The target was a bacterial sensory transduction regulator from Actinomyces graevenitzii.

Target sequence: MAWWQHPEDQDTPPVTVERITEWYEQQGYKYGIDGDGERQYVVSGFGGFGVIMEITRAGLLRVHGLYDVDMSVSEENRSRLDSVCCYYNENALFPTLYSEADDTGLQIRSDFVIPVGRGANGKQLSSYIYTMLDATLDALRTARLDLGLEPNQEAD

Starting minibinder: QVVKLTEKQALRLAKKVVDYIDAQNGVSDDDEEDEEYEEERYKRVLKFVLVSNNEKGSKFLQR

The two are predicted to dock like this:
Amino acid sequence: MAWWQHPEDQDTPPVTVERITEWYEQQGYKYGIDGDGERQYVVSGFGGFGVIMEITRAGLLRVHGLYDVDMSVSEENRSRLDSVCCYYNENALFPTLYSEADDTGLQIRSDFVIPVGRGANGKQLSSYIYTMLDATLDALRTARLDLGLEPNQEAD
Amino acid sequence: QVVKLTEKQALRLAKKVVDYIDAQNGVSDDDEEDEEYEEERYKRVLKFVLVSNNEKGSKFLQR
Repeated sequence: MAWWQHPEDQDTPPVTVERITEWYEQQGYKYGIDGDGERQYVVSGFGGFGVIMEITRAGLLRVHGLYDVDMSVSEENRSRLDSVCCYYNENALFPTLYSEADDTGLQIRSDFVIPVGRGANGKQLSSYIYTMLDATLDALRTARLDLGLEPNQEAD
Repeated sequence: QVVKLTEKQALRLAKKVVDYIDAQNGVSDDDEEDEEYEEERYKRVLKFVLVSNNEKGSKFLQR
């Protein structure tokens, strides 16, 4: 019998939005819930970035980061964002970065996705959420620095 | 040490969060949209983004 088939290795409760929000509360982070009754999203902000977490119907935990870049929309600026994202993706294990543009501005988005369809125990899930969030914020912060847009700081 | 968004920046961020969620849900926004509902939704999202960012929200950004 393979080790992953042992009964004790199958004690992994389902990963749910409620367990994500419980993690946020344990950390002292504020958050909100958006979406409909069956597809709920944990919405929060860190360091000027948007962070959205969800459990997809395919059993994937997804952490999506959003950086609304304060740059005018132009081919030159979009190309610069793309270069920053490509460089990051070539040199980091995770998350994935990509640029988007719309009629109001430019963005860098990040995605970090792991399969959780077999569930996770508390230590596993806590580690997943911490790692995915930390990596997401670090990636967006790195991209901002690479663009030369480090935020102004008050004396701290 | 605290990153501060202007009101305009915060509103743009909140809209993009809402747009992302709608896209993931494949939301028709069937589109007899309820204007009052949408305005309240934007206010909720804006509040969560601002509160998490402005106070003691991000421990990942602490030194």

All structures and binding outcomes here came from computation, and none was measured.

What V17M+K56L did in round 1, basically, was boost predicted binding, and this became the working design. M17, in the binder's first helix, kept valine's contacts with target V43 and I52 and also reached G50. In the second helix, K56 had made no lasting contact, whereas L56 settled against target Y29, F46, Y130, L133, D134 and L137. Covering that largely hydrophobic patch probably helped, though neither mutation was tried alone.

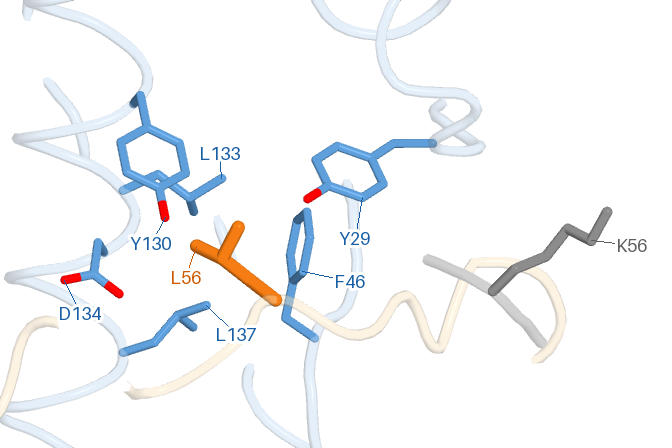
K56L beside target Y29, F46, Y130, L133 and L137, with the old side chain gray, the new one orange and target residues blue. In every panel, a dashed line is a polar contact in that particular model; the description keeps to bonds found in a majority of the models.

In round 2, the expected effect of K16F+L56K+Q62E on affinity was detrimental. In the first helix, F16 gave up lysine's salt bridges to target D68 and D102. K56 left most of the hydrophobic patch, staying only near target Q27 and Y29, while binder position 62 made no steady contact either way. Lost charge pairing and lost burial were both plausible costs.

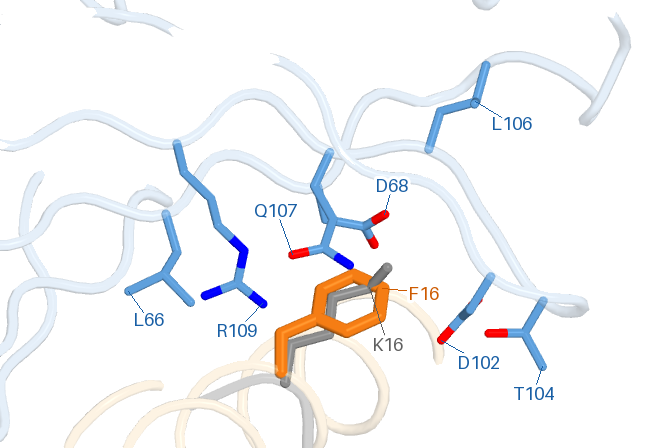
K16F with target D68, D102, Q107 and R109.

Per the model, binding after K16L in round 3 moved neither up nor down. Leucine still lay against target D68 and Q107, without lysine's salt bridges and hydrogen bonds, and binder R12 picked up a hydrogen bond to target T104. The positive charge at 16 thus seemed dispensable.

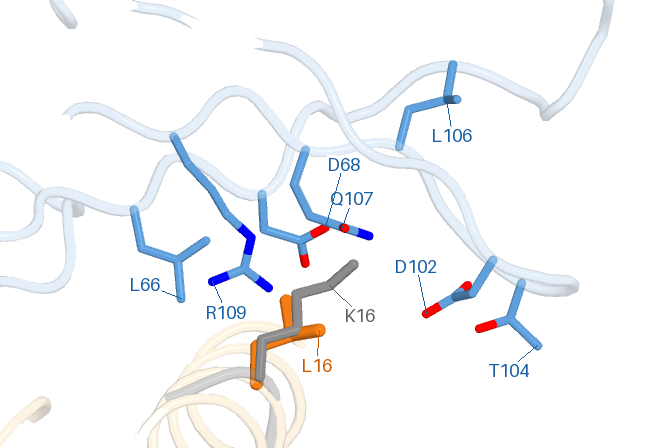
K16L with target D68, D102, T104 and Q107.

I'd call round 4's L13F+Q24L+V51M a predicted loser for binding. In the first helix, F13 added target F49 and D68 to leucine's contacts with G50 and L66, but L24 could not keep glutamine's hydrogen bond to target R62. Binder position 51 only grazed target K30 in both forms. The binder's N-terminal loop also lost contacts, so no single cause stood out.

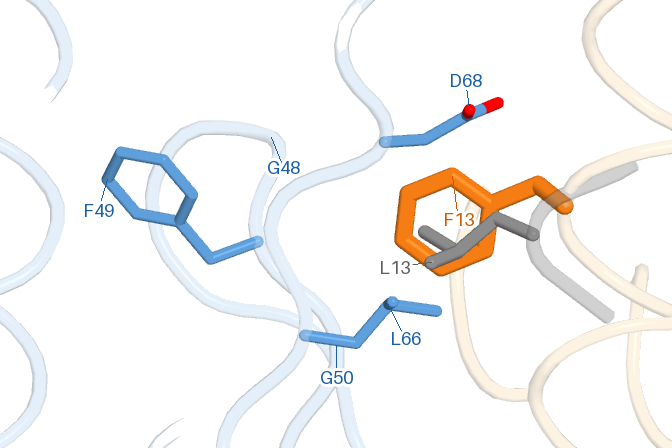
L13F with target F49, G50, L66 and D68.

Round 5's variant, R41H, had higher predicted affinity and became the working design. Arginine in the second helix had formed a salt bridge with target D34, whereas histidine found no steady partner. Elsewhere, binder K4 gained a backbone hydrogen bond to target N152, and binder L13 and Y20 reached target F49 and R109, respectively. The contacts at position 41 itself did not explain the gain.

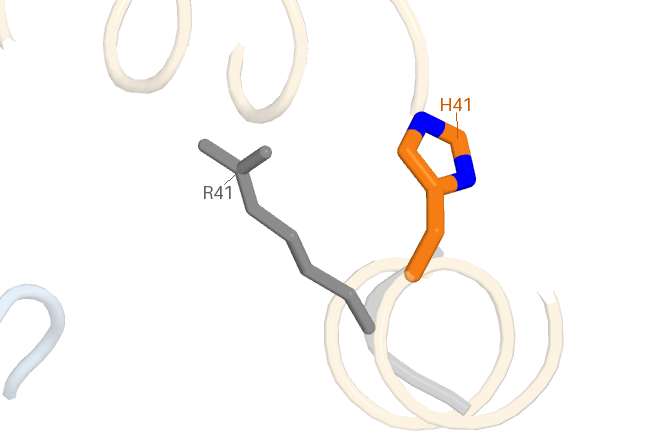
R41H, with the old binder laid onto the new pose and no target residue near enough to draw.

In round 6, the F48I+L56G+G57N change helped predicted binding and was carried forward. The pose shifted. I48, in the second helix, kept target V43 and exchanged D34 for G32, while G56 gave up the hydrophobic patch. In the following loop, glycine's backbone hydrogen bond to target Y29 gave way to N57 resting on Y29 and F46 and hydrogen bonding to the backbone of K30 and G45. An amide suits exposed backbone, but the credit belonged to the mutations as a set.

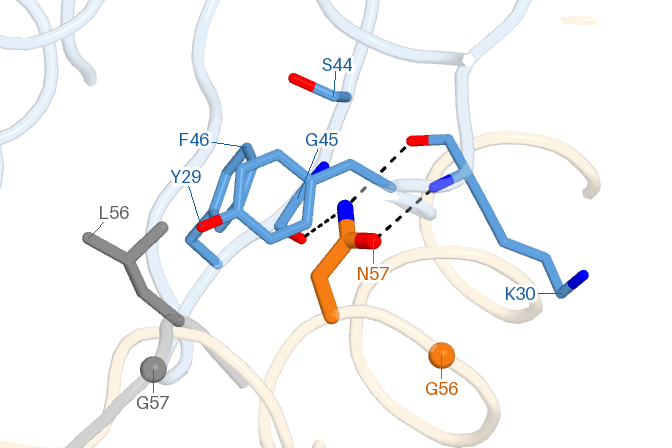
L56G+G57N near target Y29, K30, G45 and F46, with the old binder laid onto the new pose.

What Y20M did in round 7 was leave predicted binding about as it was. Methionine kept this first-helix position against target I52, R62 and H64 but lost tyrosine's hydrogen bonds to E54 and R62. Filling the space apparently mattered more than supplying a hydroxyl.

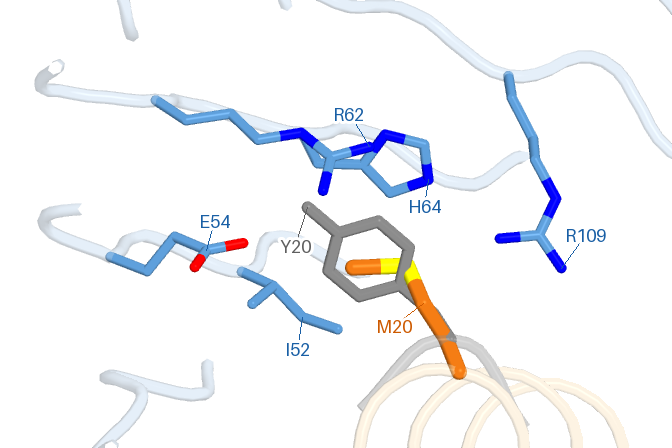
Y20M with target I52, E54, R62 and H64.

The computed effect of Q9T on affinity, in round 8, was detrimental. Glutamine in the first helix had hydrogen bonded to target N152, whereas threonine merely brushed D68. It was probably too short to bridge the gap, and its branching also suits a helix less well.

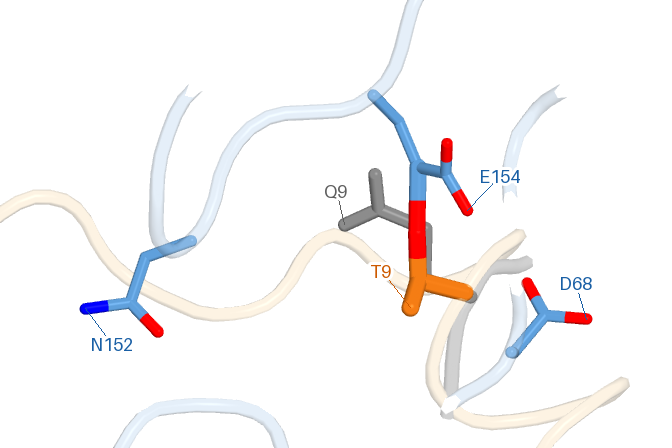
Q9T with target D68, N152 and E154.

After L61M in round 9, modelled binding stayed roughly level. This residue in the binder's C-terminal loop moved from target L133 to R141, and its neighbor F60 took over L133. That substitution of one hydrophobic contact for another may have evened things out.

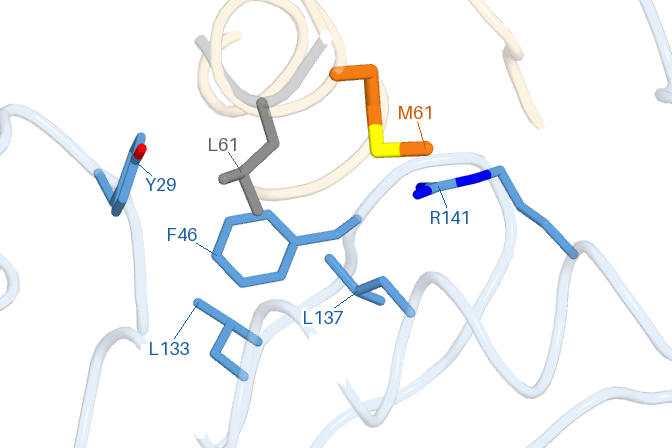
L61M with target L133, L137 and R141.

I'd call K16E+I48F, in round 10, a heavy loser for predicted binding. Glutamate formed a salt bridge with target R109, but lost lysine's bridges to D68 and D102 and put a negative charge near D102. F48 kept target G32 and lost V43. Since neutral leucine had been tolerated at 16, repulsion was a likelier problem than the missing bridges, though F48 could have contributed.

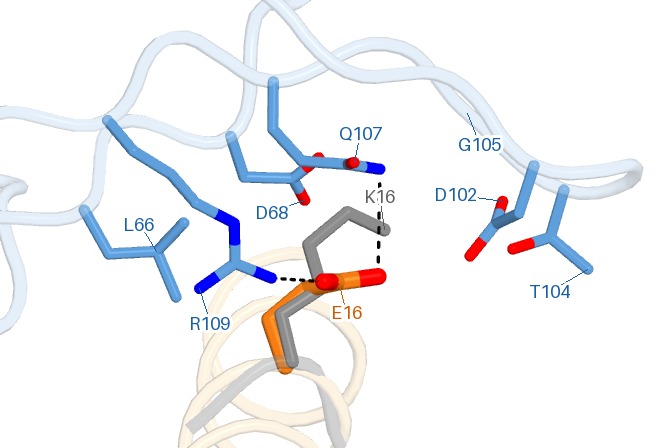
K16E with target D68, D102, Q107 and R109.

Round 11's variant, L13R+K15E, had far lower predicted affinity, and the model could not place it reliably. In the working design's first helix, L13 sat on target F49, G50 and L66, while K15 paired with target D103 and touched T104. A charge on that nonpolar surface and an acid beside D103 could each have been disruptive.

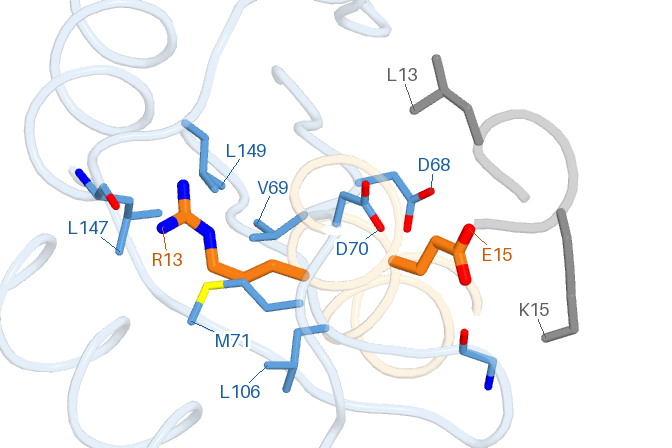
L13R+K15E laid onto the earlier design's pose, near target D68, D70, T104 and L106.

The L13A+K15R+N57H change in round 12 hurt predicted binding badly, again leaving the pose uncertain. Alanine removed most of L13's nonpolar bulk, arginine preserved the charge at 15, and histidine replaced the amide that had bonded to the backbone of target K30 and G45. Positions 13 and 57 were the likelier causes, but could not be separated.

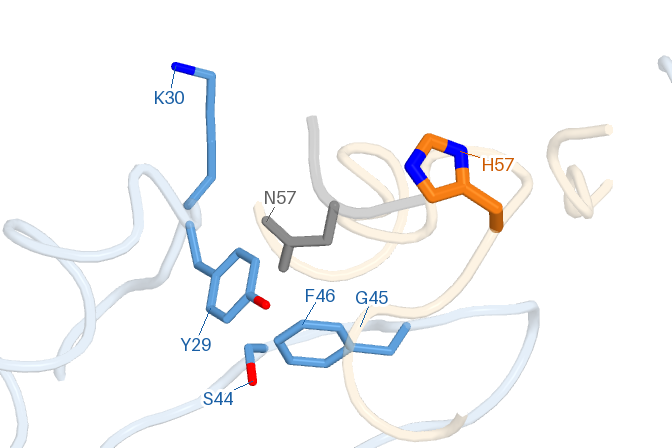
N57H near target Y29, K30, G45 and F46, with the variant laid onto the earlier design's pose.

What R63K did in round 13 was leave expected binding essentially unchanged. The binder's terminal arginine had hydrogen bonded to target Y130, and lysine held no steady contact. A bond from a flexible chain end was probably worth little.

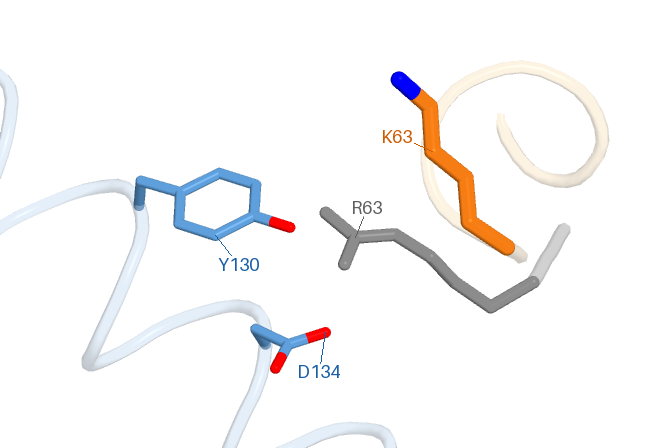
R63K with target Y130 and D134.

In round 14, the predicted effect of D19R+E38L on affinity was beneficial, and the pair entered the working design. D19, in the first helix, had sat near the like charge of target D102. Arginine instead formed salt bridges with D102 and D103 and lay against T104, while binder K16 let go of D102. Position 38, in the second helix, had no steady contact before or after. Turning repulsion into attraction was the natural explanation, although D19R was not tested alone.

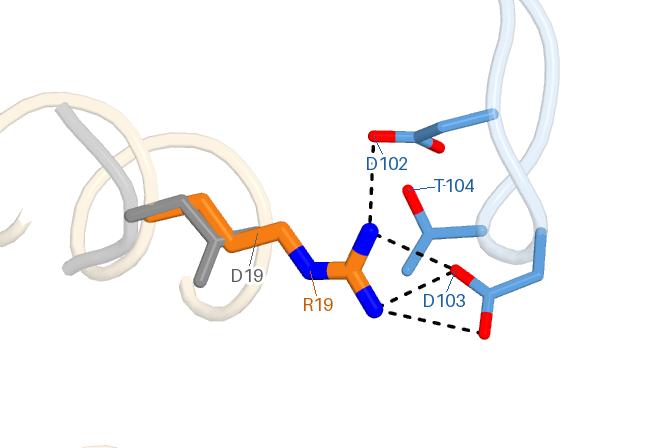
D19R with target D102, D103 and T104.

Per the model, K16L+H41R in round 15 moved binding neither way. L16 lost lysine's salt bridge to target D68 and hydrogen bonds to T104, but packed against L66, D68 and Q107. H41 by now hydrogen bonded to target D34, and arginine replaced this with a salt bridge. Position 16 again seemed tolerant of leucine, though the two effects might have offset each other.

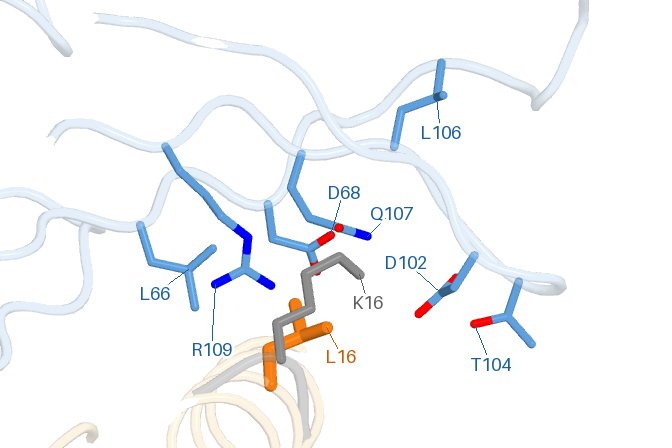
K16L with target L66, D68, T104 and Q107.

I'd call round 16's Q1N+V3M+Y20L neutral for predicted binding. In the N-terminal loop, N1 kept target Q153, and M3 kept G47 and P151. L20 lost tyrosine's hydrogen bonds and its contacts with target I52 and R62, but retained H64 and R109 and added L66. As with methionine, nonpolar bulk seemed sufficient.

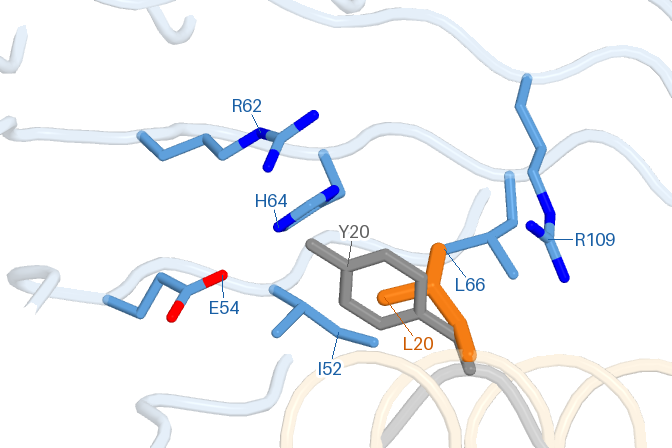
Y20L with target I52, R62, H64, L66 and R109.

Round 17's variant, H41M+F60R, had lower predicted affinity. M41 still touched target D34 but lost the hydrogen bond. F60 had come to cover target Y29, F46, Y130, L133, D134 and L137, the patch once occupied by binder L56, whereas arginine only skimmed Y29. A charged group probably suited that surface poorly, although H41M may have shared the cost.

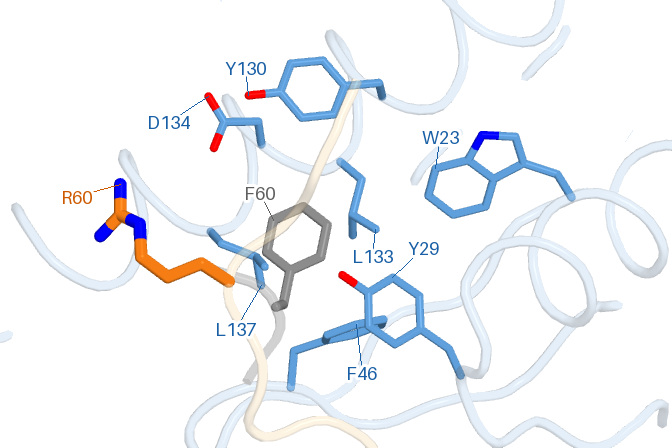
F60R with target Y29, F46, Y130, L133 and L137.

The K4R+N57I change in round 18 hurt modelled binding. R4, like lysine, remained at the fringe near target N152. I57 moved from target Y29 and F46 to Y130, L133 and L137, giving up asparagine's bonds to the backbone of K30 and G45. The new hydrophobic contacts apparently did not repay the loss of that polar anchor.

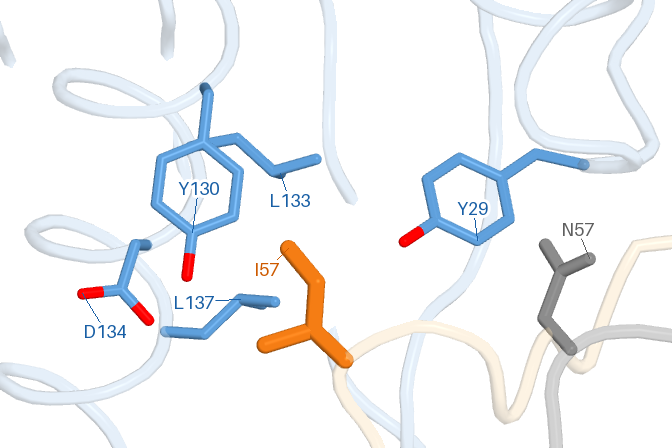
N57I near target Y29, Y130, L133 and L137, with the old binder laid onto the new pose.

What F60I did in round 19 was leave predicted binding much as it was. Of phenylalanine's broad patch, isoleucine retained only target F46. The contacts did not explain so small an effect, but it cautioned against blaming round 17 on lost coverage alone.

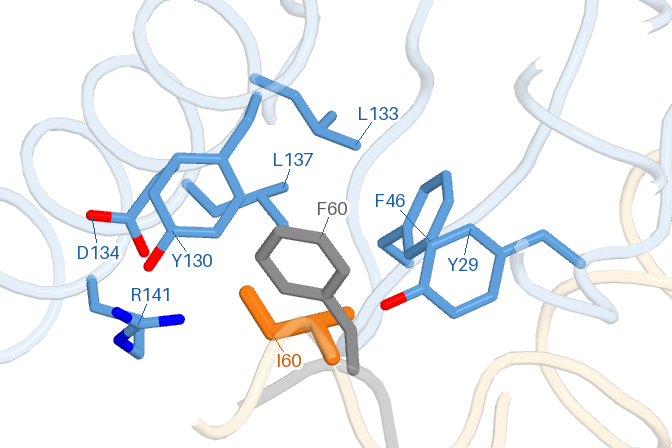
F60I with target Y29, F46, L133 and L137.

The best design overall came from round 14. It carried V17M+D19R+E38L+R41H+F48I+K56G+G57N, had far better predicted binding than the start, and was modelled with a confident interface.

Final sequence: QVVKLTEKQALRLAKKMVRYIDAQNGVSDDDEEDEEYLEEHYKRVLKIVLVSNNEGNSKFLQR

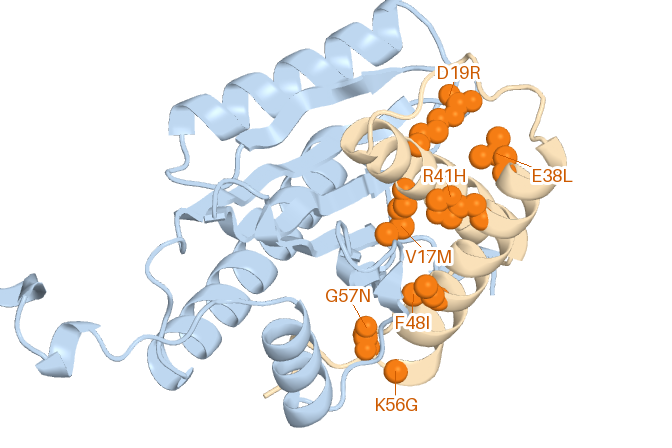
The whole final complex, with the target pale blue, the binder pale orange and side chains that differ from the start as orange spheres.

For this target, the predictions favored a first helix laying nonpolar side chains across the target's strands: binder L13 on F49, G50 and L66, M17 on G50, I52 and L66, and I21 on Y41 and I52. Binder position 20 accepted tyrosine, methionine or leucine. Beside these, the target's acidic D68, D70, D102 and D103 were well matched by the binder's R12, K16 and R19, although leucine also served at 16. Glutamine was preferred to threonine at binder position 9, near target N152.

Further along the binder, the favored designs had histidine at 41 near target D34, isoleucine at 48 against target G32 and V43, and asparagine at 57 bonding to the backbone of target K30 and G45. They also kept a hydrophobic residue at 60, phenylalanine or isoleucine, against target F46. Binder positions 1, 3, 61 and 63 tolerated conservative mutations.

The choices to avoid, inferred mostly from combined mutations, were acids at binder positions 15, 16 and 19, replacement of L13 or N57, and arginine at 60. The predictions rewarded a suitable match of charge and polarity more consistently than simply adding contacts.